The target was a DUF7344 domain-containing protein from Natrialbaceae, possibly one domain of the full protein. Its sequence: MLDLTFQILSNKQRRQLLTKLLESRNDTGVCVPEEVVDEDQQLEEATLELRHRHLPLLEEAQFVEWNSSRHTVERGAKFGEIRPLLRLLTTNPHNLPGEWT

The starting design was a 64-residue minibinder with two helices: SPAAAAKIERVENQLKLVGQLVQEFRKILEREAPGLSPEEVRAKAEKVRRFKRAATRRILAQLQ

Modelled complex:
């Protein structure tokens, strides 16, 4: 659990997705890539990274459930295991710089 | 100056966050430790220490 949690949270895009899921209090989930990718990013490139790198890893960890046909992501079965870390990231006014490693 | 003070406050808040994250990572390790060898526990604890050092270095670099 620790190694996978560290690997997942070291990336800024994965942190952004997970914190948006924490802030979403309903069953609608988060629309990807629109709700995750900032307007100043290359949308096509970021979408490819989400689809081919980030979402598969998050699904494997069971932190998310990805519906690729609806383009939505919901909280996964093990989301609660990282919730304390995500609360810290959402309540701090100054997040950590980019990659952690 | 006000700008310098704001940067220092930002750095201080980020360092506090790192400390809190390290505490949460150690709690995760403590929960999984019964199923791990002593060598595995040491290796994972070292990963947490490396995270703390690297994050601290990057945060302090903002003051340069």
């Amino acid at each position: 659990m620790l190694d996978l949690t560290f690997q997942i949270l070291s990336n800024k895009q994965r942190r952004q997705l997970l914190t948006k899921l924490l802030e979403s209090r309903n069953d609608t989930g988060v629309c990807v890539p629109e709700e995750v990718v900032d307007e100043d990013q290359q949308l096509e490139e970021a979408t490819l990274e989400l689809r081919h790198r980030h979402l598969p890893l998050l699904e494997e960890a069971q932190f998310v459930e990805w519906n690729s046909s609806r383009h939505t992501v919901e909280r996964g079965a093990k989301f609660g295991e990282i919730r304390p870390l995500l609360r810290l990231l959402t309540t701090n006014p100054h997040n950590l710089p980019g990659e952690w490693t | 100056s006000p700008a310098a003070a704001a940067k220092i406050e930002r750095v201080e808040n980020q360092l506090k966050l790192v400390g809190q994250l390290v505490q949460e990572f150690r709690k995760i390790l403590e929960r999984e430790a019964p199923g791990l060898s002593p060598e595995e526990v040491r290796a994972k604890a070292e990963k947490v220490r490396r995270f703390k050092r690297a994050a601290t270095r990057r945060i302090l670099a903002q003051l340069q």

Every structure and binding outcome below was computed, with no experimental measurement.

On the binder's first helix, Leu17, Leu21 and Phe25 lay across a hydrophobic target surface including Leu2, Phe6, Leu85, Leu88 and Trp100. Ile28 and Glu32 met the target's N-terminus. From the second helix, Phe51 reached target Phe6, Leu96 and Trp100, while Lys44 and Lys47 formed salt bridges with target Asp3.

## Design 1

With Arg10→Thr, Leu21→Asn and Phe25→Leu, computed binding went down sharply, and the binder could not be placed reliably. Leu21 had sat among target Leu85, Leu88, Leu89 and Trp100. Polar asparagine probably suited that greasy pocket poorly, though the swaps were not separated.

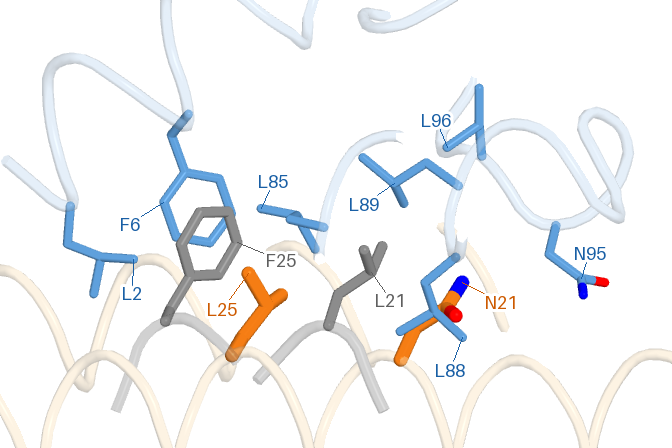
Phe25→Leu and Leu21→Asn near target Leu2, Phe6, Leu85 and Leu88, with old side chains gray, new ones orange and target residues blue. Only one of the repeated predictions is pictured each time, with dashes for its possible hydrogen bonds; a bond that most other predictions lack is treated as absent in the text.

## Design 2

Phe25→Leu and Arg58→Asn made the modelled interaction stronger. Leu25 kept target Leu2, Phe6 and Leu85 but gave up Trp100. Asn58 hydrogen-bonded to target Glu99, which arginine had only grazed. The binder also shifted, bringing its Val48 against target Phe6. The smaller leucine may have let it settle differently, or the hydrogen bond may have helped. Both swaps entered the baseline.

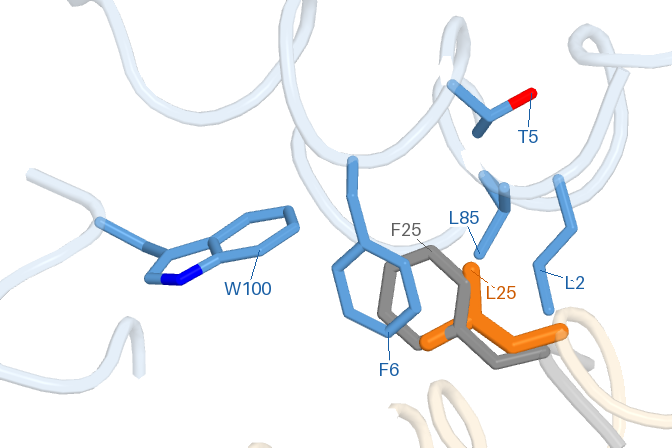
Phe25→Leu beside target Leu2, Phe6, Leu85 and Trp100.

## Design 3

Predicted affinity fell steeply after Arg10→Gln and Lys44→Trp. Trp44 touched target Leu2 and Phe6 but could not reproduce lysine's salt bridge with Asp3, and binder Leu25 lost target Leu2. Arg10 had made little contact in the baseline, so position 44 seemed the likelier cause.

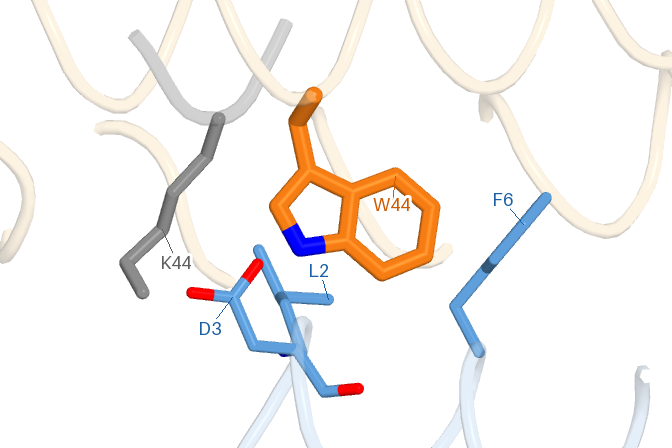
Lys44→Trp with target Leu2, Asp3 and Phe6.

## Design 4

Leu25→Arg and Ile28→Asn brought a large predicted loss and left the binding mode uncertain. The original residues had covered target Met1, Leu2, Phe6 and Leu85. Burying a charge and an amide there would probably cost water contacts without offering replacement partners.

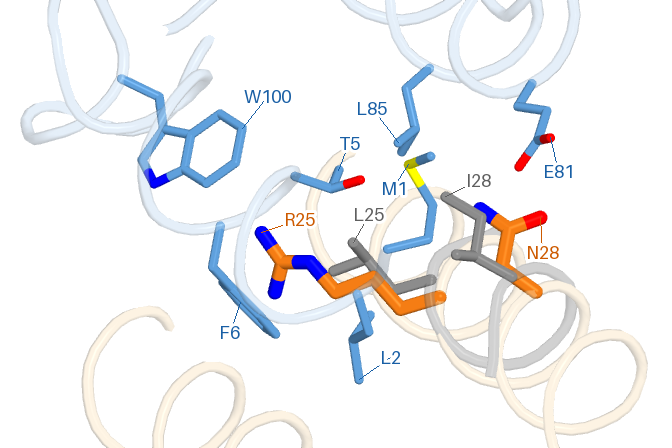
Leu25→Arg and Ile28→Asn, overlaid on the earlier pose, near target Met1, Leu2, Phe6 and Leu85.

## Design 5

Pairing Leu29→Ile with Glu32→Phe was predicted to diminish binding greatly, and no dependable pose emerged. Leu29 had only brushed target Leu2, whereas Glu32 had hydrogen-bonded to its backbone. A phenyl ring cannot form that bond, which may explain the loss.

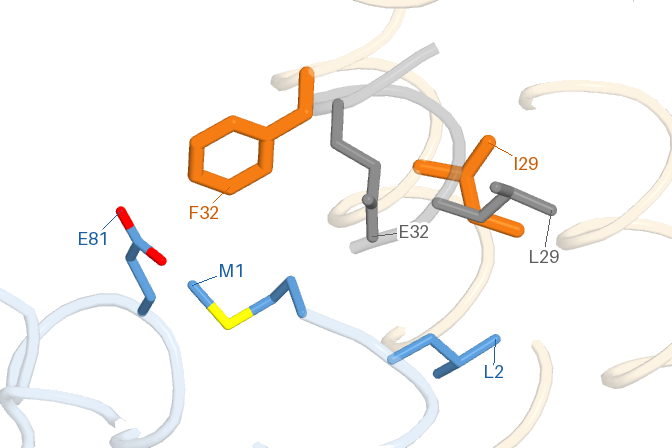
Glu32→Phe and Leu29→Ile near target Met1, Leu2 and Glu81.

## Design 6

Under Lys44→Thr, Lys47→Met and Ile59→Gln, the modelled interaction got much weaker, with the docking unresolved. Ile59 had lacked a stable target partner, but both lysines had paired with target Asp3. Their neutral replacements presumably left that carboxylate uncompensated.

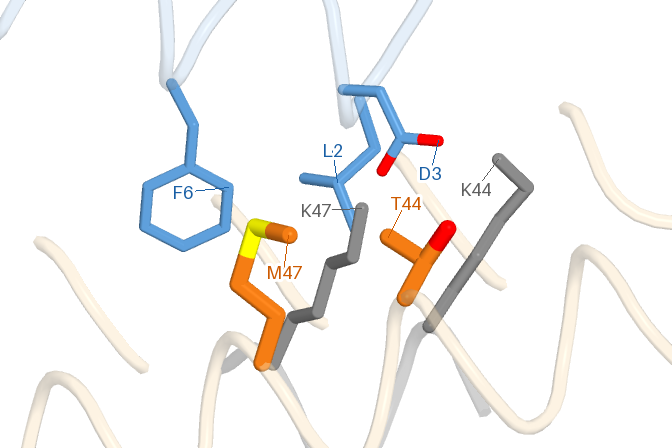
Lys47→Met and Lys44→Thr, superposed on the earlier pose, by target Leu2, Asp3 and Phe6.

## Design 7

Glu24→Ile and Leu25→Glu sent computed binding far down, leaving no trustworthy complex. Glu24 had rested against target Pro84 and Leu85. The swaps moved a negative charge from that position into Leu25's hydrophobic site, where it was probably harder to keep hydrated.

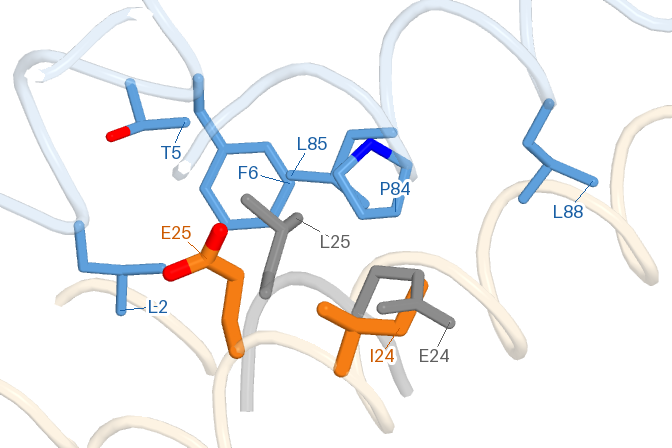
Leu25→Glu and Glu24→Ile near target Leu2, Phe6, Pro84 and Leu85.

## Design 8

For Gln20→Ile with Lys47→Arg, predicted affinity fell a long way. Ile20 still touched target Leu88, and Arg47 kept the Asp3 salt bridge while also reaching Phe6. The contacts did not explain the drop.

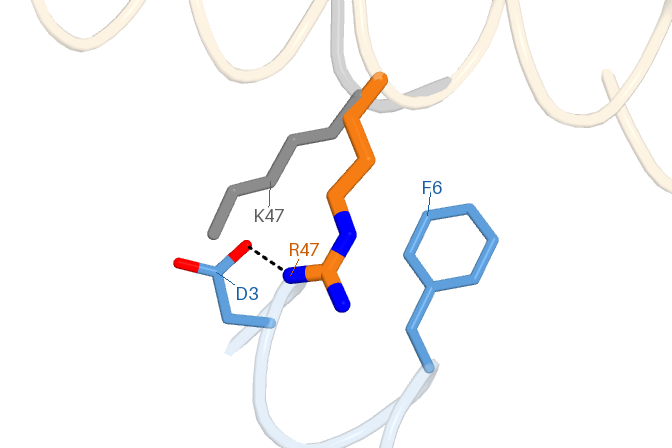
Lys47→Arg next to target Asp3 and Phe6.

## Design 9

Gln20→Met and Ile28→Tyr produced a heavy predicted loss, and the binder's placement became doubtful. Tyrosine may have been too bulky for Ile28's spot against target Met1 and Leu2. However, Gln20, beside target Leu88, had also been replaced in design 8, so either swap could have mattered.

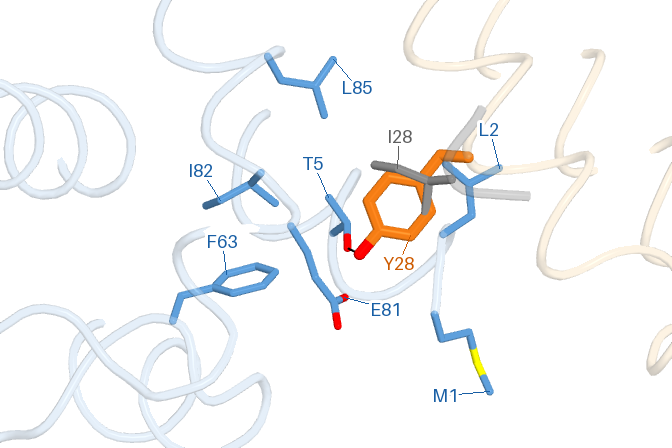
Ile28→Tyr amid target Met1, Leu2, Thr5 and Leu85.

## Design 10

Predicted affinity rose with Ile28→Met, Lys52→Arg and Ala54→Arg. Met28 retained target Met1 and Leu2 and extended to Thr5. Where alanine had scarcely reached the target, the long Arg54 lay against the C-terminal Thr101 and hydrogen-bonded to its backbone. Position 52 made no lasting contact either way. The added reach at both target termini plausibly helped, and all three swaps joined the baseline.

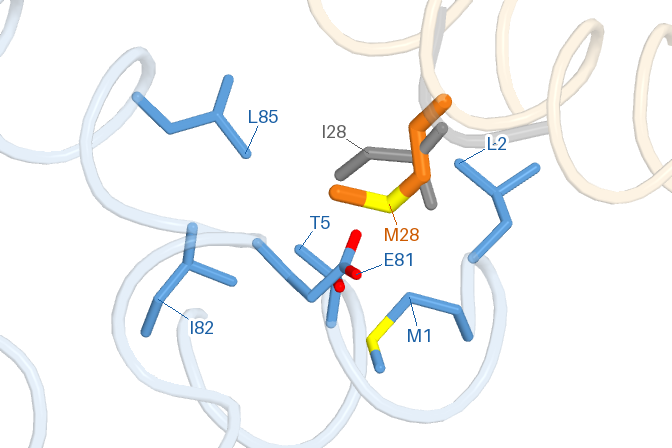
Ile28→Met with target Met1, Leu2 and Thr5.

## Design 11

The modelled interaction got far weaker with Leu17→Phe and Met28→Arg, and no pose could be trusted. Leu17 had fitted among target Leu88, Asn92 and Leu96, where a rigid ring might crowd. Arg28 introduced a charge at a largely nonpolar contact, another possible cause.

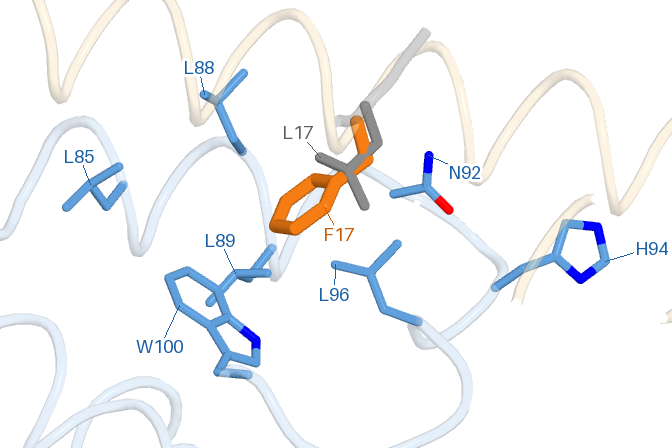
Leu17→Phe, overlaid on the earlier pose, among target Leu88, Asn92 and Leu96.

## Design 12

Pro2→Asp, Leu21→Ile and Val48→Ile were predicted to diminish binding. Position 2 stayed off the interface. Ile21 held target Leu85 and Trp100 but lost Leu88 and Leu89, while Ile48 lost Phe6. A new salt bridge between binder Arg54 and target Glu99 did not compensate. Isoleucine branches closer to the backbone than leucine and may have filled position 21's pocket less well.

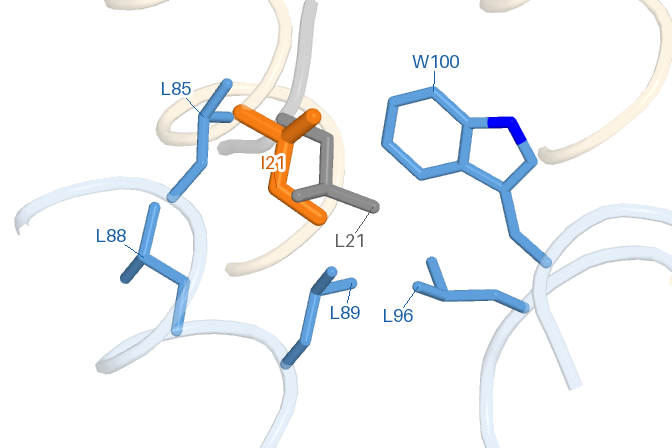
Leu21→Ile facing target Leu85, Leu88, Leu89 and Trp100.

## Design 13

Gln23→Pro, Arg26→Tyr and Val48→Ile left computed binding about level, and the baseline was kept. Positions 23 and 26 had no steady target partners, and this time Ile48 touched both target Leu2 and Phe6, as valine had. That pointed toward Leu21→Ile as the costlier swap in design 12.

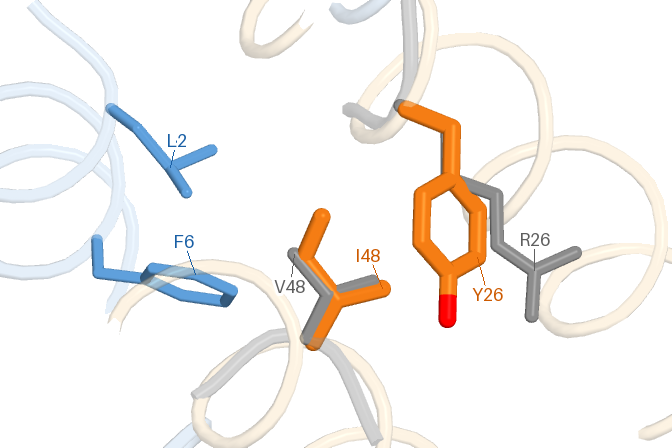
Val48→Ile and Arg26→Tyr, shown with target Leu2 and Phe6.

## Design 14

After Lys44→Tyr and Ile59→Phe, computed binding went down by a wide margin. Position 59 traded target Pro97 for Leu96. Tyr44 echoed the tryptophan of design 3: it gained target Phe6 and forfeited the Asp3 salt bridge, while binder Leu25 lost target Leu2. The repetition suggested that aromatic contact was a poor substitute for lysine's charge.

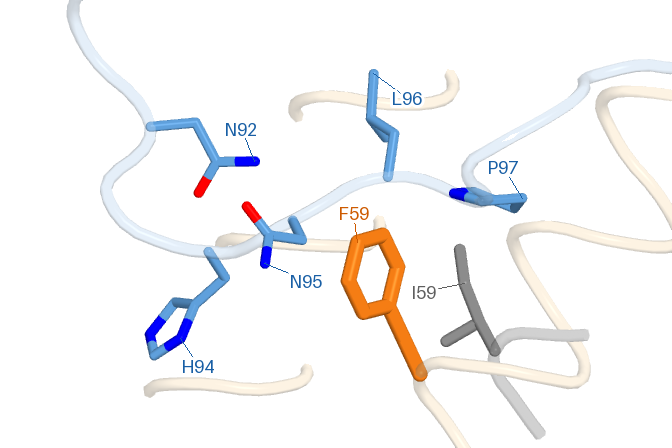
Ile59→Phe near target Asn95, Leu96 and Pro97.

## Design 15

Met28→Glu, Asn58→His and Gln62→Met were predicted to diminish binding severely, leaving the pose undetermined. Glu28 put a carboxylate where methionine had met target Met1, Leu2 and Thr5, a likely mismatch. Asn58 and Gln62 had both leaned on target Pro97 in this baseline, so their replacement may also have counted.

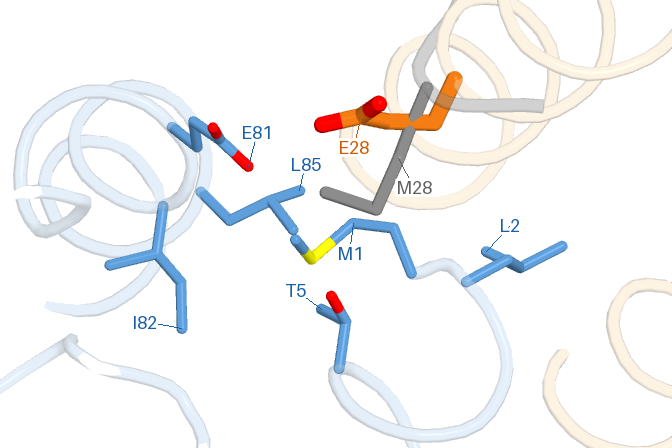
Met28→Glu near target Met1, Leu2, Thr5 and Glu81.

## Design 16

With Arg10→Tyr, Leu21→Tyr and Val48→Thr, predicted affinity fell drastically and no reliable arrangement was found. Tyrosine probably overfilled Leu21's pocket, while threonine brought a hydroxyl to Val48's contact with target Leu2 and Phe6. Arg10's contact with target His94 was also at stake.

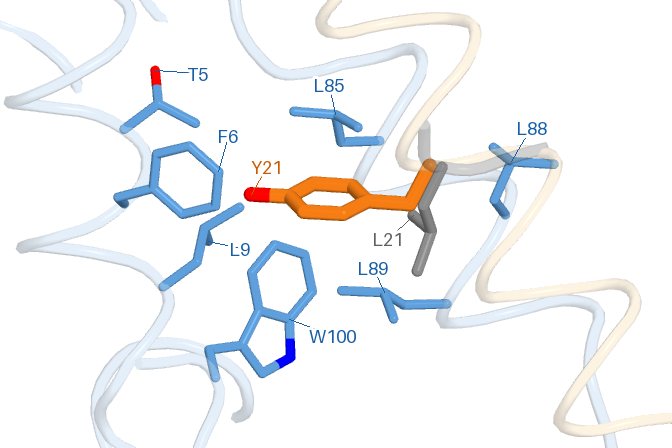
Leu21→Tyr, placed on the earlier pose, among target Leu85, Leu88, Leu89 and Trp100.

## Design 17

Ala5→Arg and Met28→Ile left the modelled interaction essentially unchanged, and neither was adopted. Position 5 stayed clear of the target, and Ile28 kept target Met1 and Leu2 while losing Thr5. That contact thus seemed dispensable, hinting that design 10 owed more to Arg54, which was never tested alone.

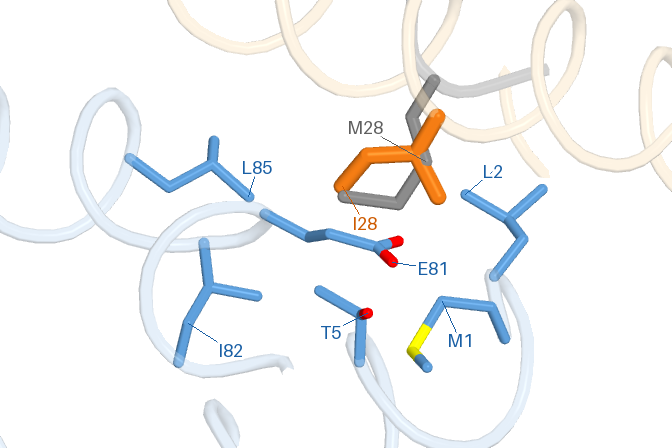
Met28→Ile beside target Met1, Leu2 and Thr5.

## The final design and the target's preferences

Design 10 was the best overall, with a confidently modelled interface and predicted binding far above the start. It carried Phe25→Leu, Ile28→Met, Lys52→Arg, Ala54→Arg and Arg58→Asn: SPAAAAKIERVENQLKLVGQLVQELRKMLEREAPGLSPEEVRAKAEKVRRFRRRATRNILAQLQ

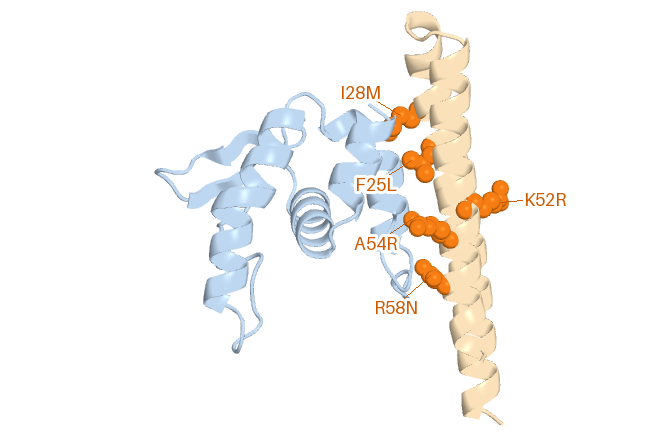
The final complex, with the target pale blue, the binder pale orange and side chains that differ from the start as orange spheres.

Although swaps always came in groups, the predictions favored an aliphatic stripe along the binder's first helix: leucine at 17, 21 and 25, and methionine or isoleucine at 28. This covered the target's Leu2, Phe6 and the leucines around Leu88. Valine or isoleucine at binder position 48 and the never-varied Phe51 completed the hydrophobic core.

Around that core, they favored binder Lys44 and Lys47 facing target Asp3, Glu32 bonding to the target's N-terminal backbone, and Arg54 reaching target Thr101. Binder Gln20 beside target Leu88, and Asn58, Ile59 and Gln62 against target Pro97, were also retained. The predictions argued against polar or charged side chains within the stripe, new aromatic rings at 17, 21 or 28, and giving up polar anchors for extra hydrophobic contact.